# Designing a nanobody against a macadamia MATH domain protein

The target is the MATH domain and coiled-coil domain-containing protein At3g58410-like from Macadamia integrifolia.

Target sequence: MTAGAISCNHIWKIEKFSELVKEFHSSEVFTAGDHKWRVNIWPKGNREEKGKSLSLFLELNDLTTLLPGRGVYVEAQLRVVDQVNGKHVERKFTVWFNDSIKTWGWGNFLSLNSLINQSKGYLVKDVCIIEAHLQLIGAIEKLGQKLE

Starting nanobody, numbered sequentially along the chain: QVQLVESGGGVVQTGDSLMLSCTVSGHTSNLYEMGWFRQTPRKQREFVAAIIVKDEVRIYGNSVKGRFTVSRDNAKNMVYLRMNSLKPEDTAVYFCAVQILRPIGPDEYELTRYWGQGTQVTVSS

This is the structural model for those sequences.
Amino acid sequence: MTAGAISCNHIWKIEKFSELVKEFHSSEVFTAGDHKWRVNIWPKGNREEKGKSLSLFLELNDLTTLLPGRGVYVEAQLRVVDQVNGKHVERKFTVWFNDSIKTWGWGNFLSLNSLINQSKGYLVKDVCIIEAHLQLIGAIEKLGQKLE
Amino acid sequence: QVQLVESGGGVVQTGDSLMLSCTVSGHTSNLYEMGWFRQTPRKQREFVAAIIVKDEVRIYGNSVKGRFTVSRDNAKNMVYLRMNSLKPEDTAVYFCAVQILRPIGPDEYELTRYWGQGTQVTVSS
């Protein structure tokens, strides 16, 4: 085990993308640091984005409820891979995941018009490739009590 | 519209201390995070320290933990970075940064990050 920065690159290859019938699908659970994670996809959009965009969210999928004041500070990049030209759709965030905020992402990650445009390379032979790049900056405990 | 103004940068010697401050003004409802990043010309922007406002959690990058302290003044919307035991490797442009949590629909939220212009800190050997 290497002492240093904790980082993870998870690749989710979704075959037969057009045959996905559920409103949302989840990747296999993966480990980064001492935590379990997965990526959730809405191939045709969630909520207000239904019929407009592909939605994509990172989820902290630990089975144990986090104690108040505990969490994981994560810099993450979610990516839909351009398999042809390398012009990926990428979105980056830095979030303190905790018992109140267990998912983060975008309902409007990638428009459906762009997704199905064969010249853009997001679907090749009905395969969509999702990447999640996580860098755990630290799991930080609360620093003492404040008067107030 | 959020404005961030840093102050306190300068040239110091190895082992010295320095305090940076940042005033955050404008539409600051739902401040999520107040903090500091730094950048040298040859490296990507590096996380230094932050406060998660609602949780009152302080987070530090590994290279500064134990030497730097982040704090804030809620009444004045100010965030501070006290830098002790400075090293030449701490030489960088230091950016104040905040994230603001904005509702974008029922039970949907977005974080938007705003940056200051940066203040130079130079630590001489």
């Amino acid at each position: 085990m290497t002492a240093g920065a904790i980082s993870c690159n998870h690749i989710w290859k979704i075959e037969k993308f057009s045959e996905l019938v559920k409103e949302f699908h989840s990747s296999e659970v993966f480990t980064a640091g001492d935590h379990k994670w997965r990526v959730n996809i809405w191939p045709k959009g969630n909520r207000e984005e239904k019929g407009k965009s592909l939605s994509l969210f990172l989820e902290l999928n630990d089975l144990t409820t986090l104690l108040p004041g505990r969490g994981v500070y994560v810099e993450a990049q979610l990516r839909v891979v351009d398999q042809v030209n390398g012009k990926h759709v990428e979105r980056k965030f830095t979030v303190w995941f905790n018992d109140s905020i267990k998912t983060w992402g975008w309902g409007n990650f990638l428009s459906l018009n762009s997704l199905i445009n064969q010249s853009k390379g997001y679907l090749v032979k009905d395969v969509c490739i999702i990447e999640a790049h996580l860098q755990l900056i630290g799991a930080i405990e609360k620093l003492g009590q404040k008067l107030e | 519209q959020v404005q961030l103004v840093e102050s306190g940068g300068g040239v110091v010697q190895t082992g010295d201390s320095l305090m940076l401050s940042c005033t955050v003004s404008g539409h600051t409802s739902n401040l999520y995070e107040m903090g500091w990043f730094r950048q040298t010309p040859r490296k990507q922007r590096e996380f230094v320290a932050a406060i998660i406002v609602k949780d009152e959690v302080r987070i530090y990058g590994n290279s500064v933990k134990g030497r730097f302290t982040v704090s804030r003044d809620n009444a004045k919307n100010m965030v501070y970075l006290r830098m002790n035991s400075l090293k030449p490797e701490d030489t960088a442009v230091y950016f104040c940064a905040v994230q603001i949590l904005r509702p974008i629909g029922p039970d949907e939220y977005e974080l938007t990050r705003y940056w200051g212009q940066g203040t130079q800190v130079t630590v001489s050997s």

All structures and binding outcomes here are computer predictions, not measurements.

## Trial 1

What effect do the binder mutations I52D, V57W and P106N have on predicted affinity? It falls sharply.

In CDR2, Ile52 packs against the target's Tyr73 and Trp96, and Val57 against Trp96, while CDR3's Pro106 only grazes the target. The variant has no reliable pose. A charge and a bulky ring may suit that aromatic patch poorly, but no single mutation can be blamed.

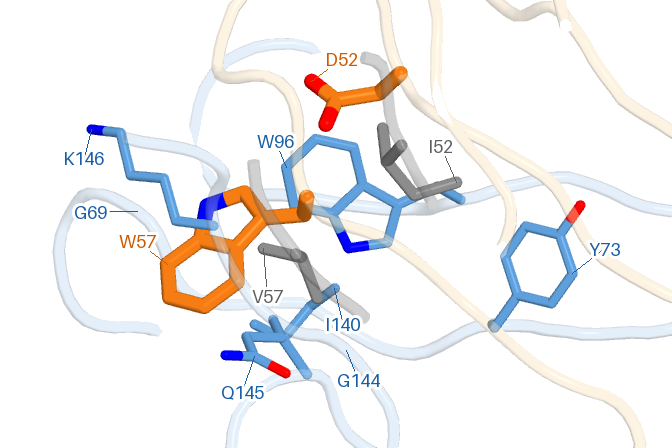
V57W and I52D near the target's Tyr73 and Trp96, with old side chains gray, new ones orange and target residues blue. Dashes in these pictures mark polar contacts in a single prediction; the discussion ignores those that don't recur across predictions.

## Trial 2

How is predicted binding affected by R58F? Negatively.

In CDR2, Arg58 rests on the target's Leu143. Phenylalanine gives up that contact and makes a backbone hydrogen bond with the target's Glu141. That bond needs no particular side chain and may not repay the lost packing.

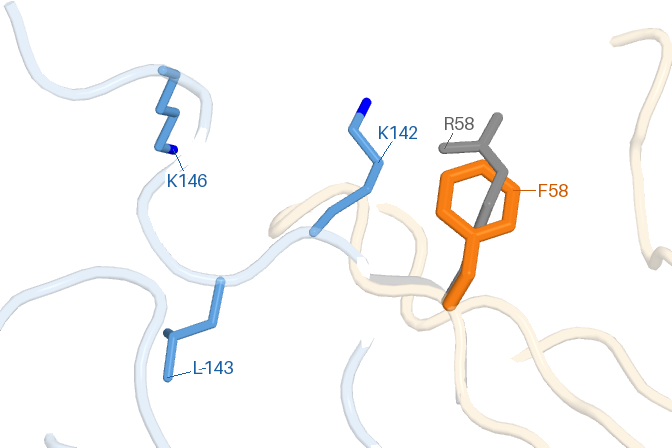
R58F beside the target's Lys142, Leu143 and Lys146.

## Trial 3

True or false: E108Y strengthens predicted binding? True, it improves.

In CDR3, Glu108 lies against the target's Arg47, close to the like charge of its Glu48. Tyrosine packs on the target's Phe57 instead, and trading an acidic neighbor for an aromatic one plausibly helps. E108Y joins the parent sequence, the best design so far.

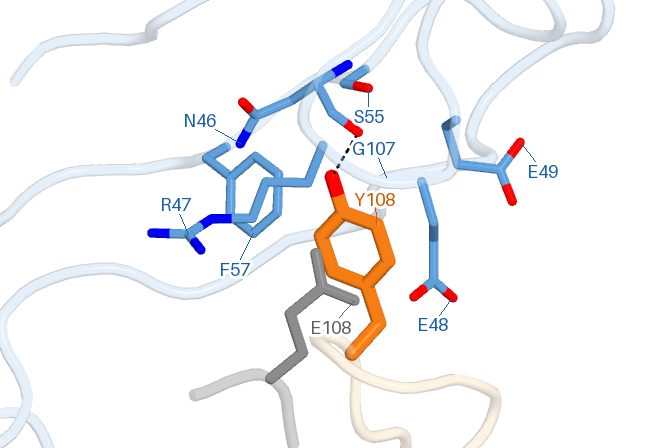
E108Y among the target's Arg47, Glu48 and Phe57.

## Trial 4

What do E56G, I100L and I104V do to predicted affinity? They raise it.

Position 56 in CDR2 makes no lasting contact either way, and Leu100 in CDR3 just brushes the target's Trp104. The binder's Ile104 only skims the target's Glu48, whereas Val104 packs on its Phe57 and hydrogen-bonds through the backbone to its Asn46. Elsewhere, binder Tyr32 gains target Val95, and binder Asp55 loses its bond to target Asn98. Credit cannot be divided, and all three mutations are carried forward.

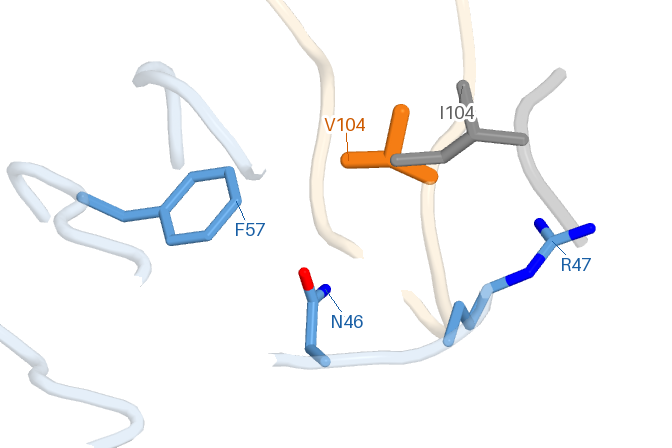
I104V near the target's Asn46, Arg47 and Phe57, with the old binder laid onto the new pose.

## Trial 5

How does predicted binding respond to I59M? It weakens greatly.

CDR2's Ile59 packs on the target's Tyr73, Trp96 and Gly138. Methionine keeps both rings but loses Gly138. So small a change hardly explains the drop, though isoleucine's stiffer, branched shape may fit better.

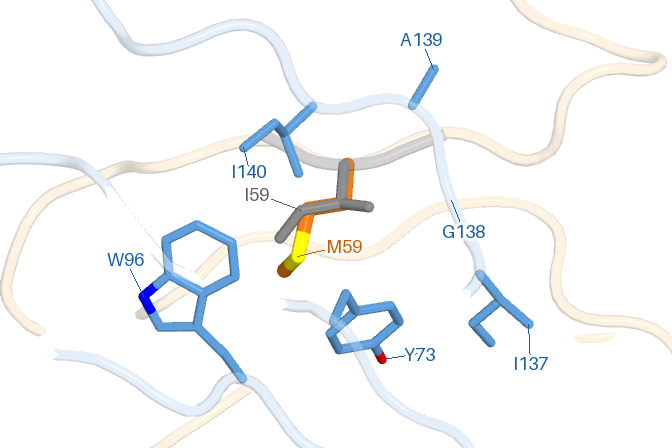
I59M beside the target's Tyr73, Trp96 and Gly138.

## Trial 6

True or false: Y32I, Q99W and P103Y together strengthen predicted binding? False; it gets much weaker.

CDR1's Tyr32 packs on the target's Val95, Trp96, Ile101 and Trp104 and hydrogen-bonds to its Asn98 and Trp96 backbone. In CDR3, Gln99 also touches Trp104, while Pro103 has no stable partner. The variant yields no dependable pose, so its contacts cannot tell us why.

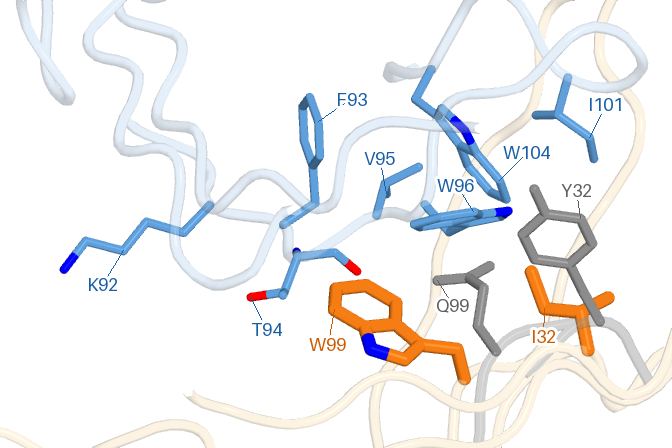
Y32I and Q99W near the target's Val95, Trp96, Ile101 and Trp104.

## Trial 7

What effect does E110H have on predicted affinity? None that is discernible.

CDR3's Glu110 packs on the target's Trp106, and histidine does so too, adding a hydrogen bond. The pose shifts: binder Tyr32 loses contacts, while binder Phe47, Asp55 and Ile59 gain some. These changes may cancel, and the parent sequence stays.

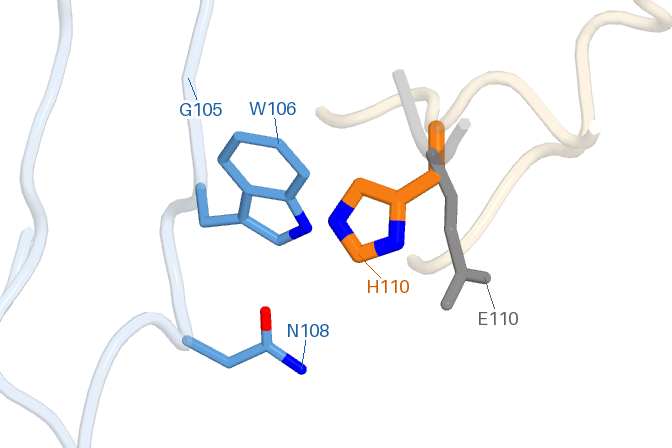
E110H beside the target's Trp106, with the old binder laid onto the new pose.

## Trial 8

How is predicted binding affected by Y108I? It isn't, really.

In the parent sequence, Tyr108 now packs on the target's Asn40, Trp42, Phe57 and Thr103 and hydrogen-bonds to Asn40. Isoleucine loses only Asn40, suggesting that neither the ring nor its hydroxyl is essential. Tyrosine is retained.

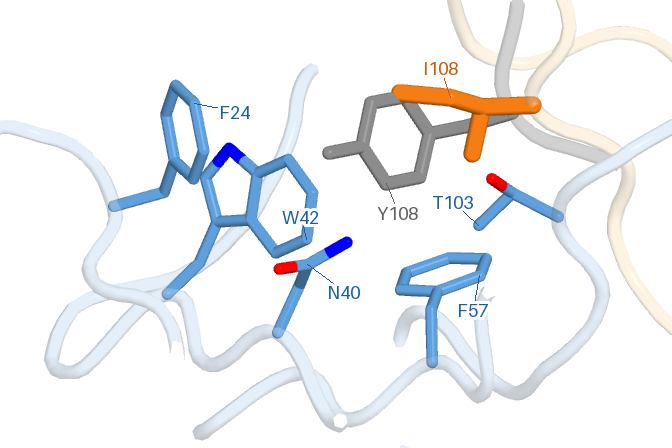
Y108I among the target's Asn40, Trp42, Phe57 and Thr103.

## Trial 9

True or false: E110K strengthens predicted binding? False; it drops steeply.

Lysine leaves the target's Trp106 and finds no steady partner. The pose shifts and binder Tyr32 loses contacts, although binder Asp107 gains a salt bridge with target Arg47. Glutamate and histidine both hold Trp106, so that contact may be what matters.

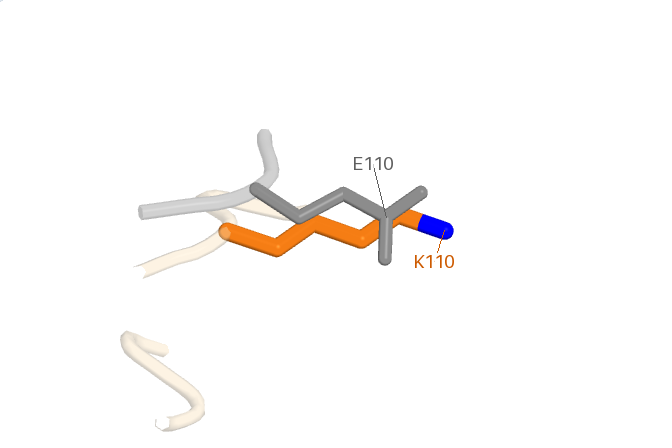
E110K, with the old binder laid onto the new pose and no target residue close enough to draw.

## Trial 10

What does I52S do to predicted affinity? It lowers it greatly.

Both isoleucine and serine touch the target's Trp96, and binder Glu33 even gains a hydrogen bond to that residue's backbone. The contacts alone do not explain the loss, but small, polar serine probably covers the ring less well.

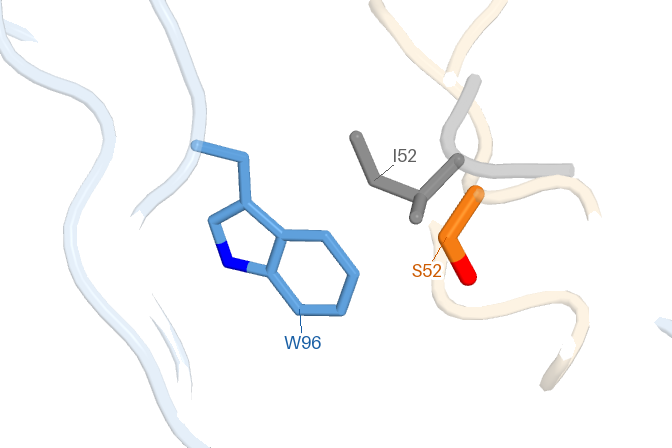
I52S against the target's Trp96.

## Trial 11

How does predicted binding respond to R58T, Y108R and Y109Q? It suffers badly.

Binder Arg58 now packs on the target's Glu141 and shares a backbone bond with it; threonine only grazes that stretch. Arg108 leaves the target's Trp42 and Phe57 for salt bridges with its Glu48 and Glu49. CDR3's Tyr109 packs on the target's Ile101 and Trp104 and pairs with the backbone of its Thr103 and Gly105, and glutamine loses all of this. The pose shifts, and the new salt bridges apparently cannot offset the combined losses.

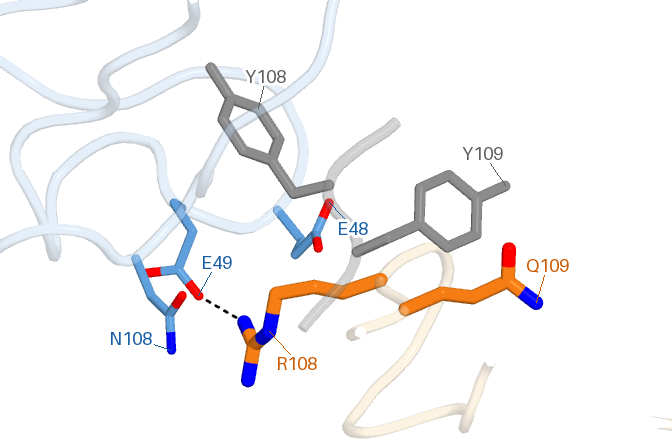
Y108R and Y109Q with the target's Glu48 and Glu49, the old binder laid onto the new pose.

## Trial 12

True or false: L100I, V104I and Y108E strengthen predicted binding? False; it becomes far weaker.

These restore the starting CDR3. Ile100 loses a light touch on the target's Trp104, Ile104 leaves the target's Asn46 and Phe57 for its Trp106, and Glu108 merely brushes its Gly107. The pose shifts with neither residue on Phe57, but this trial cannot separate the mutations.

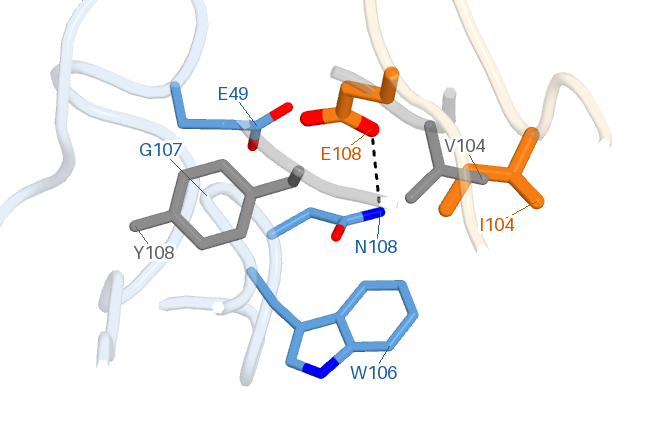
Y108E and V104I near the target's Trp106 and Gly107, with the old binder laid onto the new pose.

## Trial 13

What effect does Y32I alone have on predicted affinity? It decreases sharply.

Of the tyrosine's contacts, isoleucine keeps only the target's Trp104, and both hydrogen bonds disappear. It probably lacks the reach and polar tip this site favors. This mutation could by itself account for a large loss in trial 6.

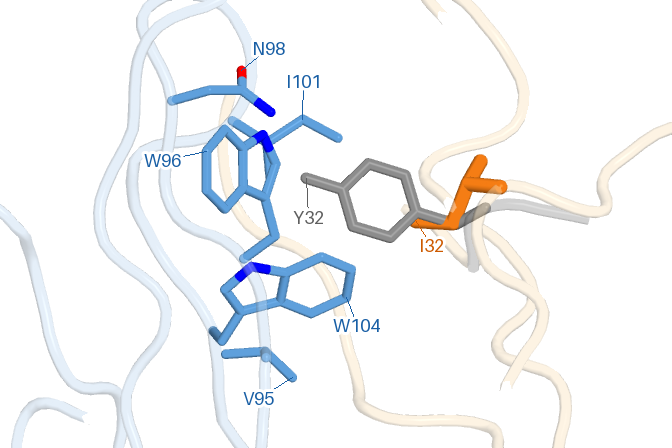
Y32I among the target's Val95, Trp96, Asn98, Ile101 and Trp104.

## Trial 14

How is predicted binding affected by Y109F? Hardly at all.

Phenylalanine only skims the target's Trp104, losing the tyrosine's packing and backbone bonds. As the pose shifts, binder Tyr32 loses contacts, but binder Ile59, Gln99 and Pro106 gain others, which may compensate. The parent sequence keeps tyrosine.

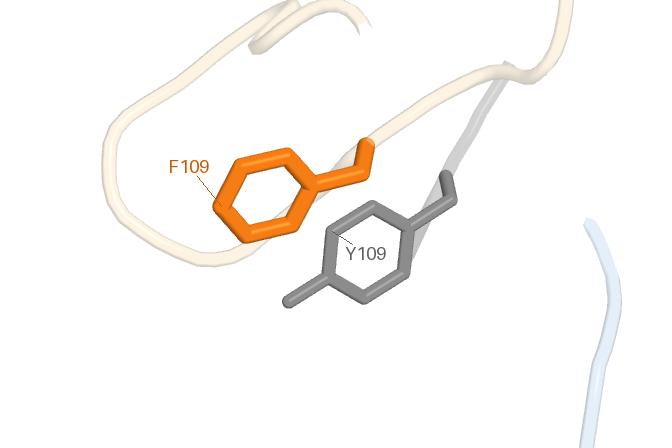
Y109F, with the old binder laid onto the new pose and no target residue within drawing range.

## Trial 15

True or false: Y32F, I59V and L101Q strengthen predicted binding? False; it declines steeply.

Phe32 lacks the hydroxyl and loses the target's Trp96 and Asn98. The shorter Val59 keeps only the target's Tyr73. In CDR3, replacing Leu101 with glutamine gives up the target's Ile101 while keeping its Trp104. Each mutation thins the interface, so any could contribute.

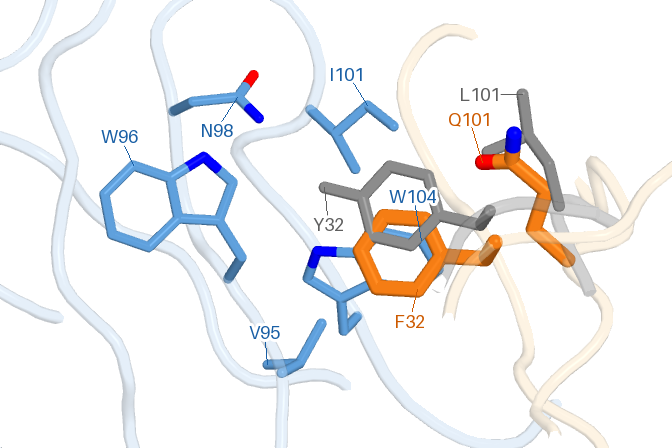
Y32F and L101Q near the target's Trp96, Asn98, Ile101 and Trp104.

## Trial 16

What does Y108E alone do to predicted affinity? It increases it.

Glutamate loses the target's Asn40 and Thr103 but stays on its Trp42 and Phe57, and binder Val57 gains target Lys142. These contacts do not clearly explain the gain. Context evidently matters: this variant differs from that of trial 12 only in having Leu100 and Val104, which together may seat glutamate against the rings. Y108E enters the parent sequence.

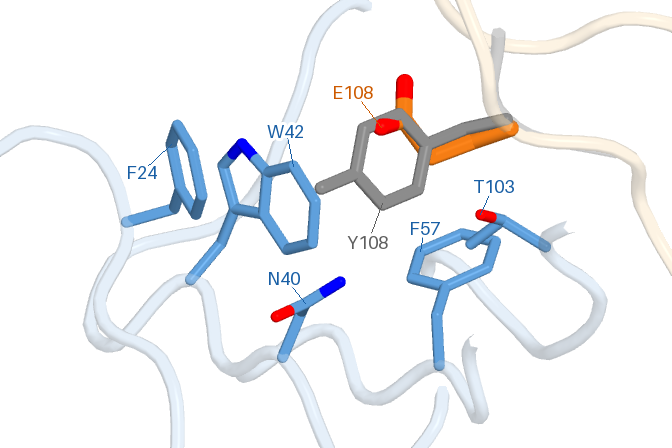
Y108E among the target's Asn40, Trp42, Phe57 and Thr103.

## Trial 17

How does predicted binding respond to Y109R? It weakens markedly.

Arginine keeps the target's Trp104 but loses its Ile101 and the backbone bonds. The pose shifts, and binder Tyr32 stops packing on the target's Trp96, Ile101 and Trp104. Since phenylalanine is tolerated, an aromatic ring seems to matter at 109.

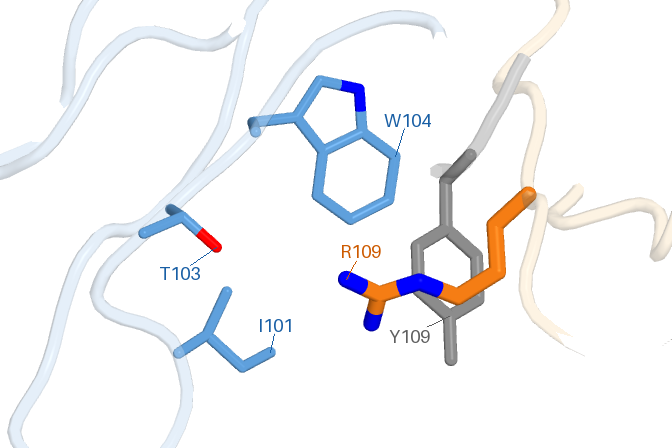
Y109R near the target's Ile101, Thr103 and Trp104, with the old binder laid onto the new pose.

## What this target wants from a binder

The best design comes from trial 16 and is predicted to bind far better than the start, with a confidently modelled interface. It carries E56G, I100L and I104V, with position 108 back at glutamate.

Final sequence: QVQLVESGGGVVQTGDSLMLSCTVSGHTSNLYEMGWFRQTPRKQREFVAAIIVKDGVRIYGNSVKGRFTVSRDNAKNMVYLRMNSLKPEDTAVYFCAVQLLRPVGPDEYELTRYWGQGTQVTVSS

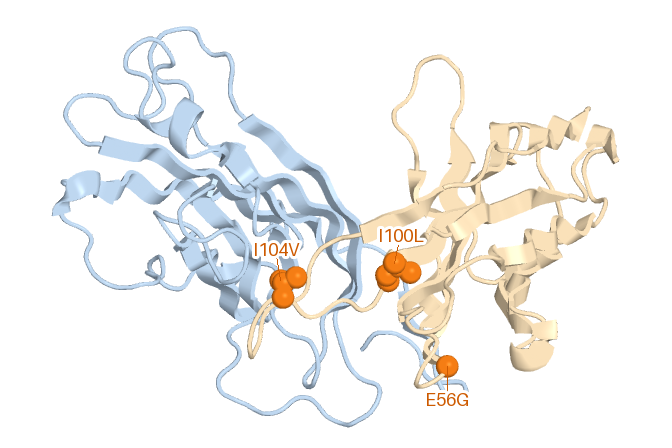
The final complex, with the target pale blue, the binder pale orange and side chains that differ from the start as orange spheres.

The predictions favor covering the target's aromatic residues. Binder Ile52 and Ile59 suit the Tyr73 and Trp96 patch, helped by Glu33, Phe47 and Val57. Binder Tyr32 spans the target's Trp96, Ile101 and Trp104, adding hydrogen bonds. Arginine is preferred to phenylalanine at binder position 58.

In CDR3, they favor Leu100 with Val104, which lies on the target's Phe57. In that setting, glutamate does best at 108, ahead of tyrosine and isoleucine. Position 109 prefers an aromatic ring, and 110 accepts glutamate or histidine. Binder Tyr109 and Leu111 pair with the target's backbone around Gly105, and Leu111 packs on its Phe93, Val95, Trp104 and Trp106, though no trial varies that leucine.

The predictions argue against isoleucine at binder position 32, serine at 52, methionine at 59, arginine at 109 and lysine at 110. They also disfavor trading aromatic packing for salt bridges at the target's Arg47 to Glu49 loop, since both variants that gain such bridges fare much worse.